# Side-chain preferences of a minibinder against a Serratia DUF6950 family protein

The surface that the binder covers on its target, a DUF6950 family protein from Serratia, is built mostly from helices. It has a hydrophobic centre bordered by loops and charged side chains, and the 83-residue minibinder lays its first, third and fourth helices across it.

Target sequence: MINKIVDICQDALEQPYQLGKNDCNILVLKVIDLMCSTEYVGMCKYDTLRKGRNILKKLGVSSTFELIEQYIGFVE

Starting binder sequence: MDRIDRLIAKLKSRKGFARSAIKKSKDVKEAAEFFASSEDYFKEIADEAEDDEKITEEQKEAPETGKMLLIHLLLLMLKKMAQ

Predicted starting complex, target first:
Amino acid sequence: MINKIVDICQDALEQPYQLGKNDCNILVLKVIDLMCSTEYVGMCKYDTLRKGRNILKKLGVSSTFELIEQYIGFVE
Amino acid sequence: MDRIDRLIAKLKSRKGFARSAIKKSKDVKEAAEFFASSEDYFKEIADEAEDDEKITEEQKEAPETGKMLLIHLLLLMLKKMAQ
């Protein structure tokens, strides 16, 4: 599990930023799909910030940070 | 553990990371605050545009920094979990 999450992080670091393909939201969704066996990455298609924000609203969150808290349980 | 440390070192050697405040981060909470600030700034720019416009090339550099901050946050979290 941890090594696979590191793989996701390594791949994201090695590729240039691309909204809707290699951004903060997609990175978190990849981790969620790994941990929860979901398919959110394939369902979240966007190429503008507005579309990305609307997808977050459908997931019940307002930011990438809330995605982390809700699905990964990141708390200090 | 070696792998997480190697990746963090690789991240810190990136030119964009050297310009970020993340290297001042002492714990996961501080890293999360930097991440939230970068993402919120990006969203405010989108709200001012009020439509589906793509971000400019100059704005792409700020999101690259945000991506690197998020990667650093996740790696620090994984390092904590491995303890």
């Amino acid at each position: 599990m941890i090594n696979k999450i590191v793989d996701i992080c390594q791949d994201a670091l090695e590729q240039p930023y691309q909204l809707g393909k290699n951004d903060c939201n997609i990175l978190v969704l990849k981790v969620i799909d790994l941990m929860c066996s979901t398919e959110y990455v394939g369902m979240c298609k966007y190429d503008t910030l507005r579309k990305g924000r609307n997808i977050l609203k459908k997931l019940g969150v307002s930011s990438t940070f809330e995605l982390i808290e809700q699905y990964i349980g990141f708390v200090e | 553990m070696d792998r997480i440390d190697r990746l963090i070192a690789k991240l810190k050697s990136r030119k964009g990371f050297a310009r970020s405040a993340i290297k001042k981060s002492k714990d996961v909470k501080e890293a999360a605050e930097f991440f939230a600030s970068s993402e919120d700034y990006f969203k405010e720019i989108a709200d001012e545009a009020e439509d589906d416009e793509k971000i400019t090339e100059e704005q792409k550099e700020a999101p690259e920094t945000g991506k690197m901050l998020l990667i650093h946050l996740l790696l620090l979290m994984l390092k904590k979990m491995a303890q």

At the outset, binder helix 4 lies over target C9, L27 and V28, helix 1 follows the target from V6 to E14, and helix 3 reaches target L49, R53 and F65. All structures and binding effects described here are computed predictions, and experiments might show something different.

## 1. Position 43

Substituting K to F at position 43, in binder helix 3, makes the modelled interaction much stronger. The lysine only grazes target R53 and S62, whereas the phenylalanine rests against R53 and S63, and binder E39 gains a hydrogen bond to the target backbone at F65. An aromatic ring probably suits the arginine better than another positive charge does. This mutant becomes the best design so far.

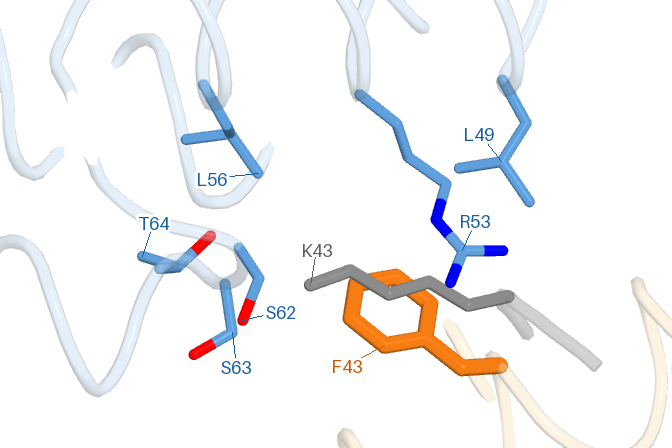
K to F at position 43, with the old side chain gray, the new one orange, and target residues including R53, S62 and S63 blue. Here and below, any dashes link polar atoms that lie close in one sampled model; the description keeps to bonds found in a majority of the models.

## 2. Positions 43 and 74

Combining F to I at position 43 with L to F at position 74 leaves predicted binding about the same. Isoleucine largely withdraws from target R53 and S63. In helix 4, the new ring keeps leucine's contacts with target C9 and L27 and adds V28, V31, I68 and I72. A loss and a gain may be cancelling, and the mutant is not retained.

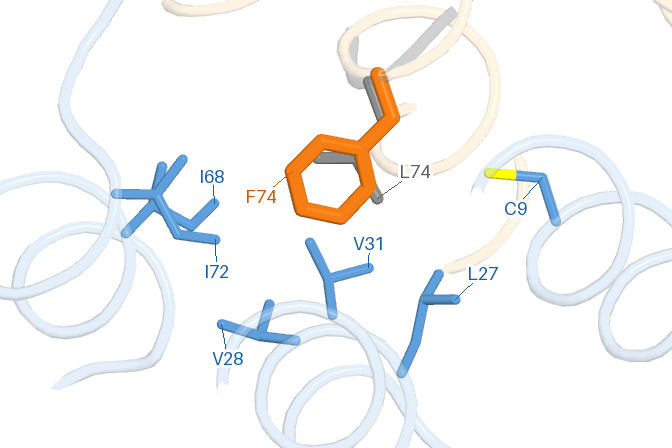
L to F at position 74, among target C9, L27, V28, V31, I68 and I72.

## 3. Positions 36 and 64

With A to R at position 36 and E to I at position 64, the design is a better predicted binder. Arginine touches target F65, as alanine does. Isoleucine trades a hydrogen bond to the backbone of target Y17 for packing against that residue, which may suit its aromatic ring. Both substitutions are carried forward, their separate effects unknown.

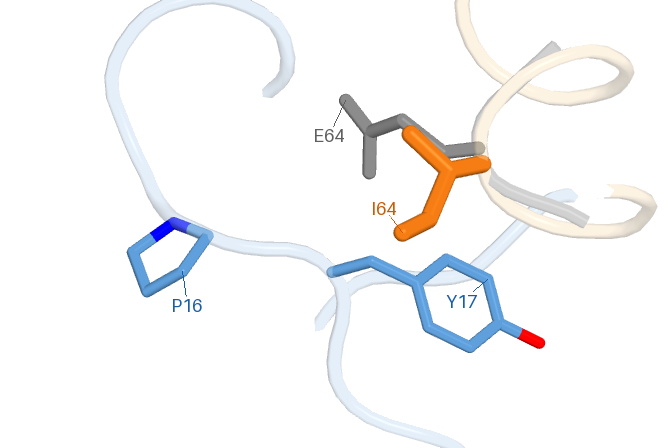
E to I at position 64, beside target P16 and Y17.

## 4. Positions 32, 39, 66 and 70

Together, A to V at position 32, E to T at position 39, G to F at position 66 and L to K at position 70 are expected to hurt greatly. Valine still meets target F65, and phenylalanine rests on C24. Threonine, however, loses glutamate's hydrogen bonds to target T64 and F65, while lysine gives up L27 and brings a charge against C24 and V28. Either could explain the decline, and the set is discarded.

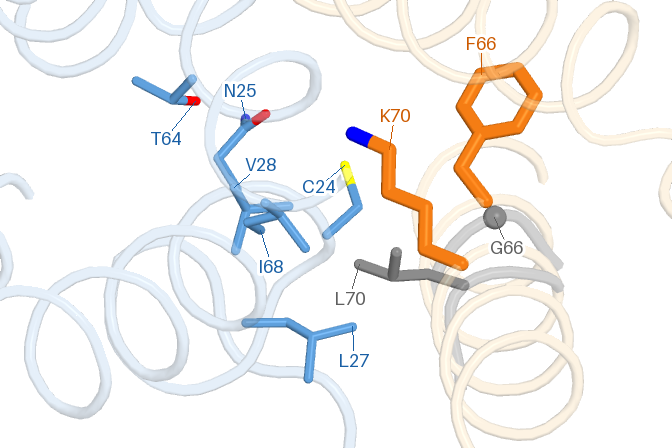
L to K at position 70 and G to F at position 66, near target C24, L27 and V28.

## 5. Positions 4, 7 and 10

A mutant carrying I to V at position 4, L to Y at position 7 and K to R at position 10 is a far poorer predicted binder. The original helix 1 residues touch target V6, Q10 and L13 and form a salt bridge with E14. The mutant cannot be placed reliably on the target, so its contacts offer no explanation, and it is dropped.

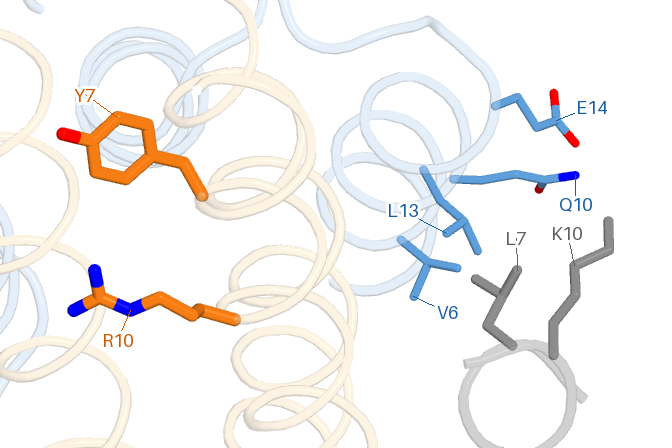
L to Y at position 7 and K to R at position 10, overlaid on the earlier design's pose beside target V6, Q10, L13 and E14.

## 6. Positions 36 and 73

After R to T at position 36 and L to W at position 73, the modelled interaction gets much weaker. Threonine keeps target F65 and adds C24. Where leucine only brushes target I68, tryptophan presses on F65, E69 and I72. The binder shifts, perhaps to accommodate this bulk, and its A32 and F35 lose contacts. Neither substitution is kept.

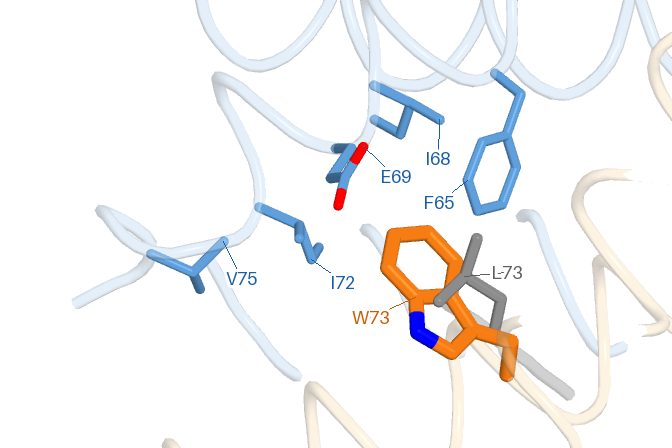
L to W at position 73, with target F65, I68, E69 and I72.

## 7. Positions 7, 11 and 52

The mutant with L to F at position 7, L to P at position 11 and D to T at position 52 is expected to be a much weaker binder. Phenylalanine reaches target L13, but binder positions 10, 11 and 14 all lose it, and the salt bridge to target E14 disappears. Proline plausibly distorts helix 1. Threonine also forfeits aspartate's hold on target T48 and L49, and the mutant is set aside.

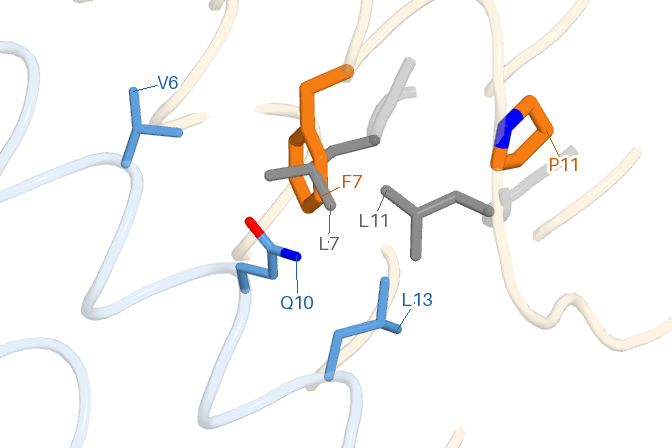
L to F at position 7 and L to P at position 11, opposite target V6, Q10 and L13.

## 8. Positions 16, 35, 63 and 74

Introducing G to P at position 16, F to Y at position 35, P to I at position 63 and L to F at position 74 strengthens the modelled interaction. Position 16 has no stable target contact. Tyrosine hydrogen-bonds to target T64, isoleucine spans Y17 and L49, and phenylalanine again extends beyond leucine to V28, V31, I68 and I72. Fuller hydrophobic packing is a likely contributor, although no substitution is isolated. All four enter the best design so far.

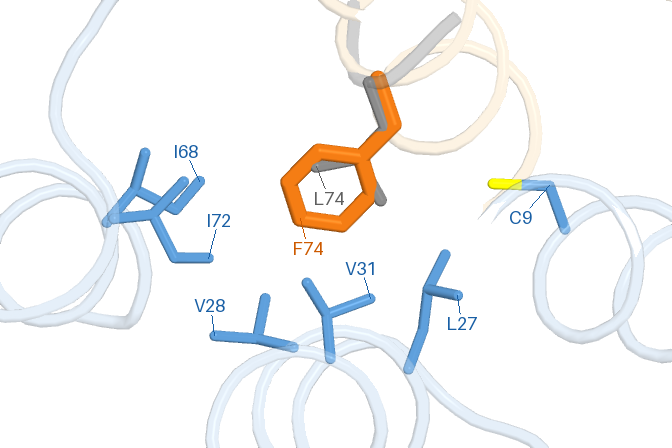
L to F at position 74, facing target C9, L27, V28, V31, I68 and I72.

## 9. Position 42

On its own, F to I at position 42 makes little difference to predicted binding. Phenylalanine lies against target L49, which isoleucine scarcely reaches. The ring seems dispensable, possibly because binder I55 and I63 also cover that leucine. The substitution is not adopted here.

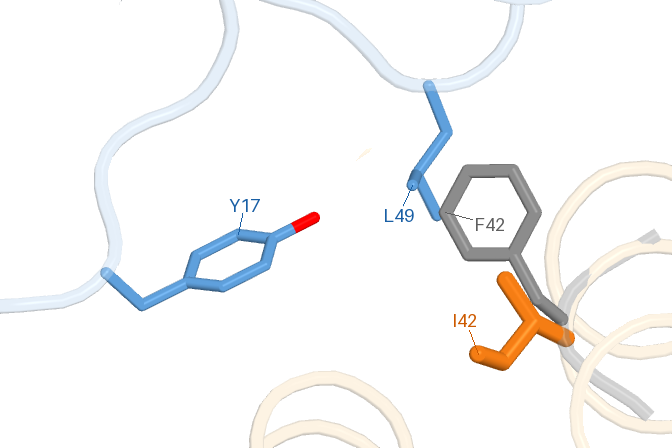
F to I at position 42, near target Y17 and L49.

## 10. Positions 7, 14, 32 and 47

Making L to S at position 7, R to V at position 14, A to F at position 32 and D to Y at position 47 gives a poorer predicted binder. Serine hydrogen-bonds to target Q10, and phenylalanine meets the same target residues as alanine, F65 and F74. Valine and tyrosine remove salt bridges to target E14 and R53, respectively, which may account for the decline. The best design so far stands.

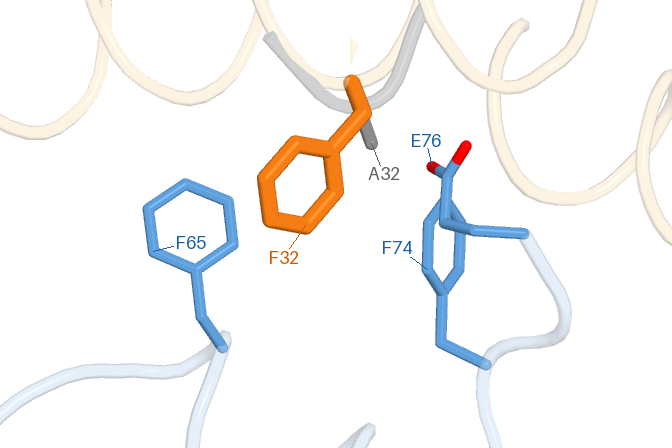
A to F at position 32, beside target F65, F74 and E76.

## 11. Positions 36, 43 and 74

The substitutions R to V at position 36, F to Y at position 43 and F to I at position 74 are jointly expected to hurt. The first two preserve their target partners. Isoleucine holds target C9 and L27 but loses V28, V31, I68 and I72, suggesting an underfilled hydrophobic pocket. None is carried forward.

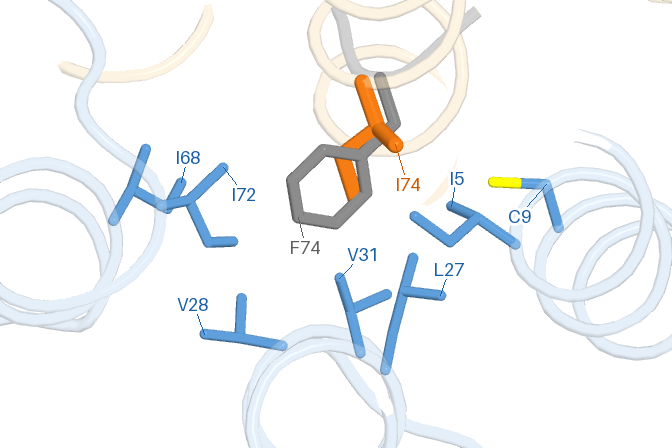
F to I at position 74, with target C9, L27, V28, V31, I68 and I72.

## 12. Positions 11, 43 and 78

With L to K at position 11, F to Y at position 43 and L to M at position 78, the modelled interaction becomes far weaker. Each new residue keeps its predecessor's partners, and only a backbone hydrogen bond from binder A46 to target R50 is lost, so the contacts explain little. A charge beside target L13 or the added hydroxyl near R53 might be costly. The mutant is discarded.

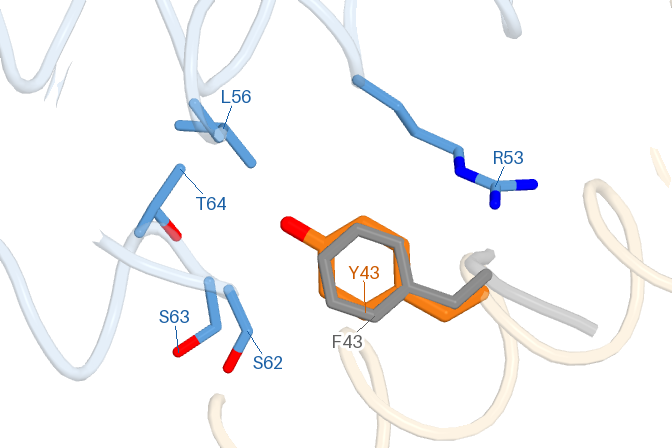
F to Y at position 43, against target R53, L56 and S63.

## 13. Positions 17, 42 and 78

A design bearing F to S at position 17, F to I at position 42 and L to A at position 78 is expected to be a stronger binder. Position 17 makes no lasting contact, isoleucine lets go of target L49, and alanine retreats from I2, I5 and V6. Meanwhile binder M81 gains target I5, and binder F43 gains a backbone hydrogen bond to target R53. Smaller side chains may let the binder settle differently, but the contacts give no clear cause. This becomes the best design so far.

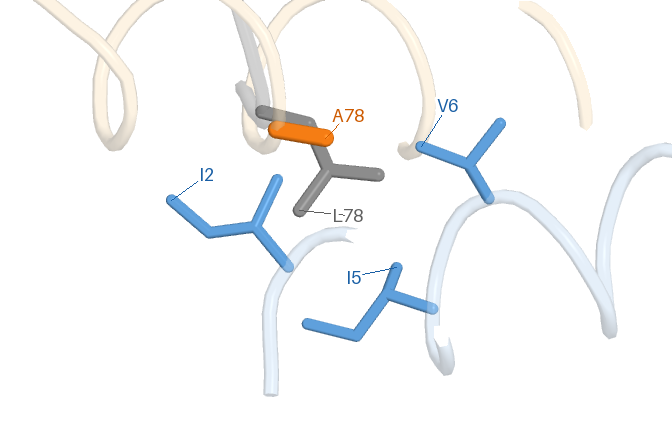
L to A at position 78, opposite target I2, I5 and V6.

## 14. Positions 7, 45, 74 and 80

Combining L to Q at position 7, I to M at position 45, F to W at position 74 and K to E at position 80 weakens the modelled interaction. Glutamine still meets target Q10, and position 45 has little contact either way. Tryptophan adds target F74 and a hydrogen bond to the L27 backbone, yet may crowd the pocket. Glutamate loses target V75 and E76, possibly repelled by the latter, and binder K10 loses its salt bridge. The set is not kept.

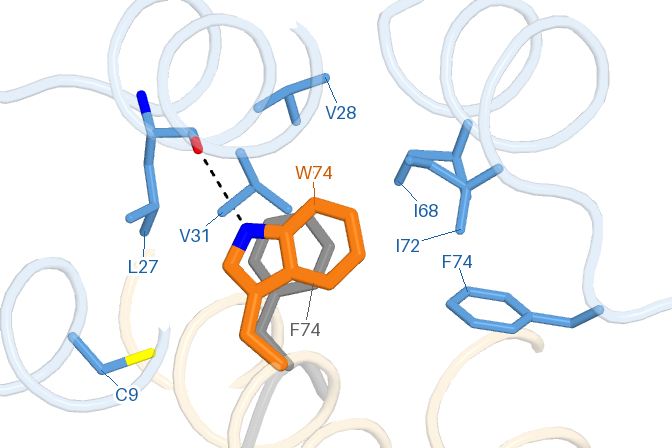
F to W at binder position 74, among target C9, L27, V31, I68, I72 and F74.

## 15. Positions 36, 74 and 82

The mutant with R to A at position 36, F to L at position 74 and A to Q at position 82 is a poorer predicted binder. Alanine retains target F65, and glutamine gains a closer contact with I2. Leucine, like isoleucine before it, reaches only target C9 and L27, again consistent with an underfilled pocket, although losing the arginine may also matter. The mutant is dropped.

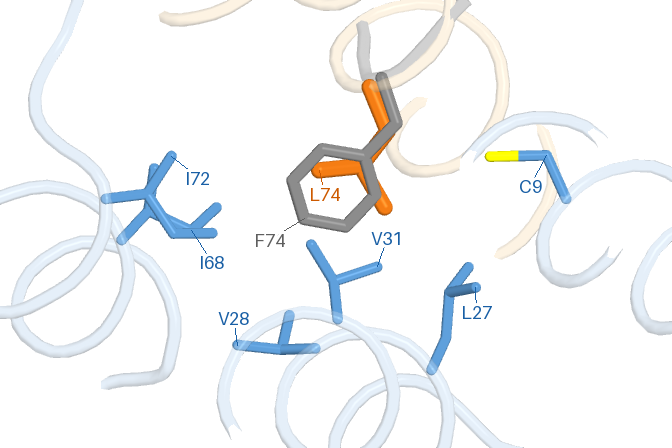
F to L at position 74, near target C9, L27, V28, V31, I68 and I72.

## 16. Position 10

Alone, K to R at position 10 leaves the modelled interaction essentially unchanged. Both residues lean on target L13 and pair with E14, as their long, positively charged side chains allow. This substitution by itself is therefore unlikely to explain mutant 5. Lysine stays.

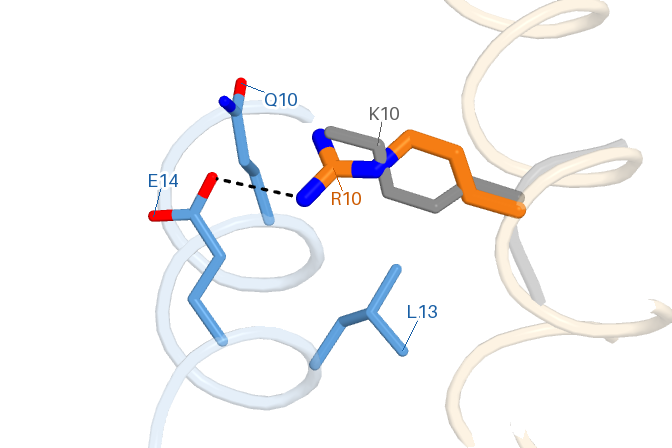
K to R at position 10, beside target Q10, L13 and E14.

## 17. Positions 10 and 55

Pairing K to R at position 10 with I to Y at position 55 is expected neither to help nor to hurt. Arginine preserves lysine's contacts, and tyrosine, in a binder loop, takes isoleucine's place on target L49. Binder E53 takes over from D52 at target T48 and the L49 backbone, apparently an even exchange. Neither substitution is adopted.

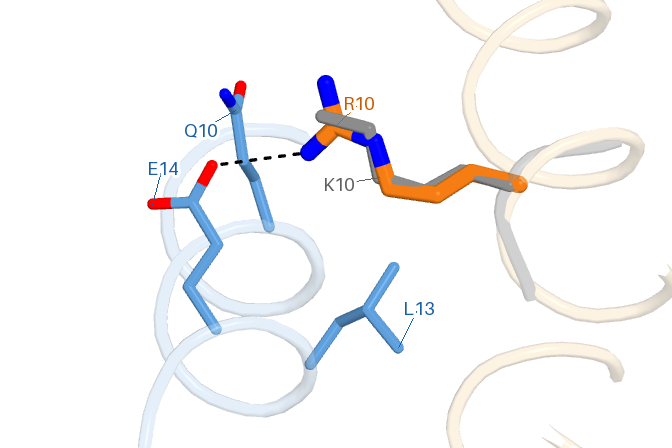
K to R at position 10, with target Q10, L13 and E14.

## 18. Position 55

By itself, I to Y at position 55 yields a comparable predicted binder. Either side chain covers target L49. Binder D52 loses contacts while D51 gains a salt bridge to target R50, suggesting that this loop has more than one workable arrangement. Isoleucine is retained.

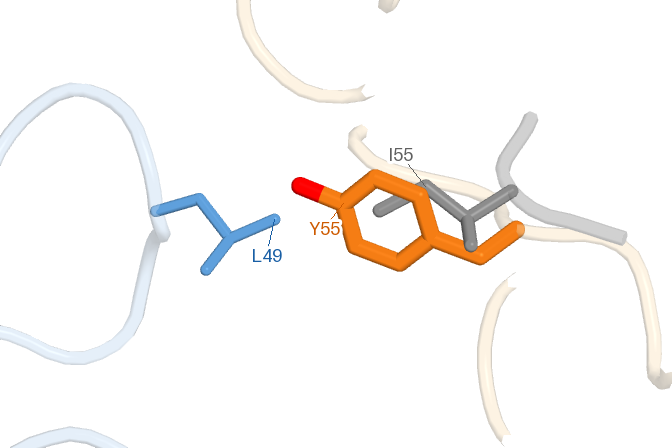
I to Y at position 55, next to target L49.

## The final design and what the target favors

The best design overall is mutant 13, which also inherits the substitutions of mutants 1, 3 and 8. It is a far better predicted binder than the starting design, and its interface is modelled with confidence.

Final binder sequence: MDRIDRLIAKLKSRKPSARSAIKKSKDVKEAAEFYRSSEDYIFEIADEAEDDEKITEEQKEAIITGKMLLIHLFLLMAKKMAQ

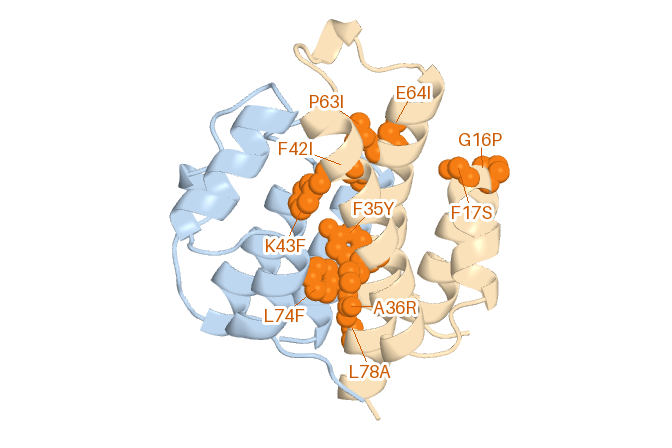
The final complex, with the target pale blue, the binder pale orange and side chains that differ from the start as orange spheres.

The predictions favor a hydrophobic face on binder helix 4, with L70 and F74 against the target patch around L27 and V28, and I63 and I64 on target Y17. Phenylalanine appears the best fit at position 74, since mutants replacing it with leucine, isoleucine or tryptophan all fare worse, though each carries other substitutions. The clearest single preference is for phenylalanine over lysine at binder position 43, beside target R53.

Around this core, the favored designs keep polar partnerships: binder E39 and Y35 with target T64, binder D47 with target R53, and lysine or arginine at binder position 10 with target E14. Binder positions 42 and 55 tolerate either an aromatic residue or isoleucine, and alanine suffices at 78. Judging from combined substitutions only, the predictions argue against proline within helix 1, lysine at 11 or 70, tyrosine at 43, tryptophan at 73, glutamate at 80, and shortening E39.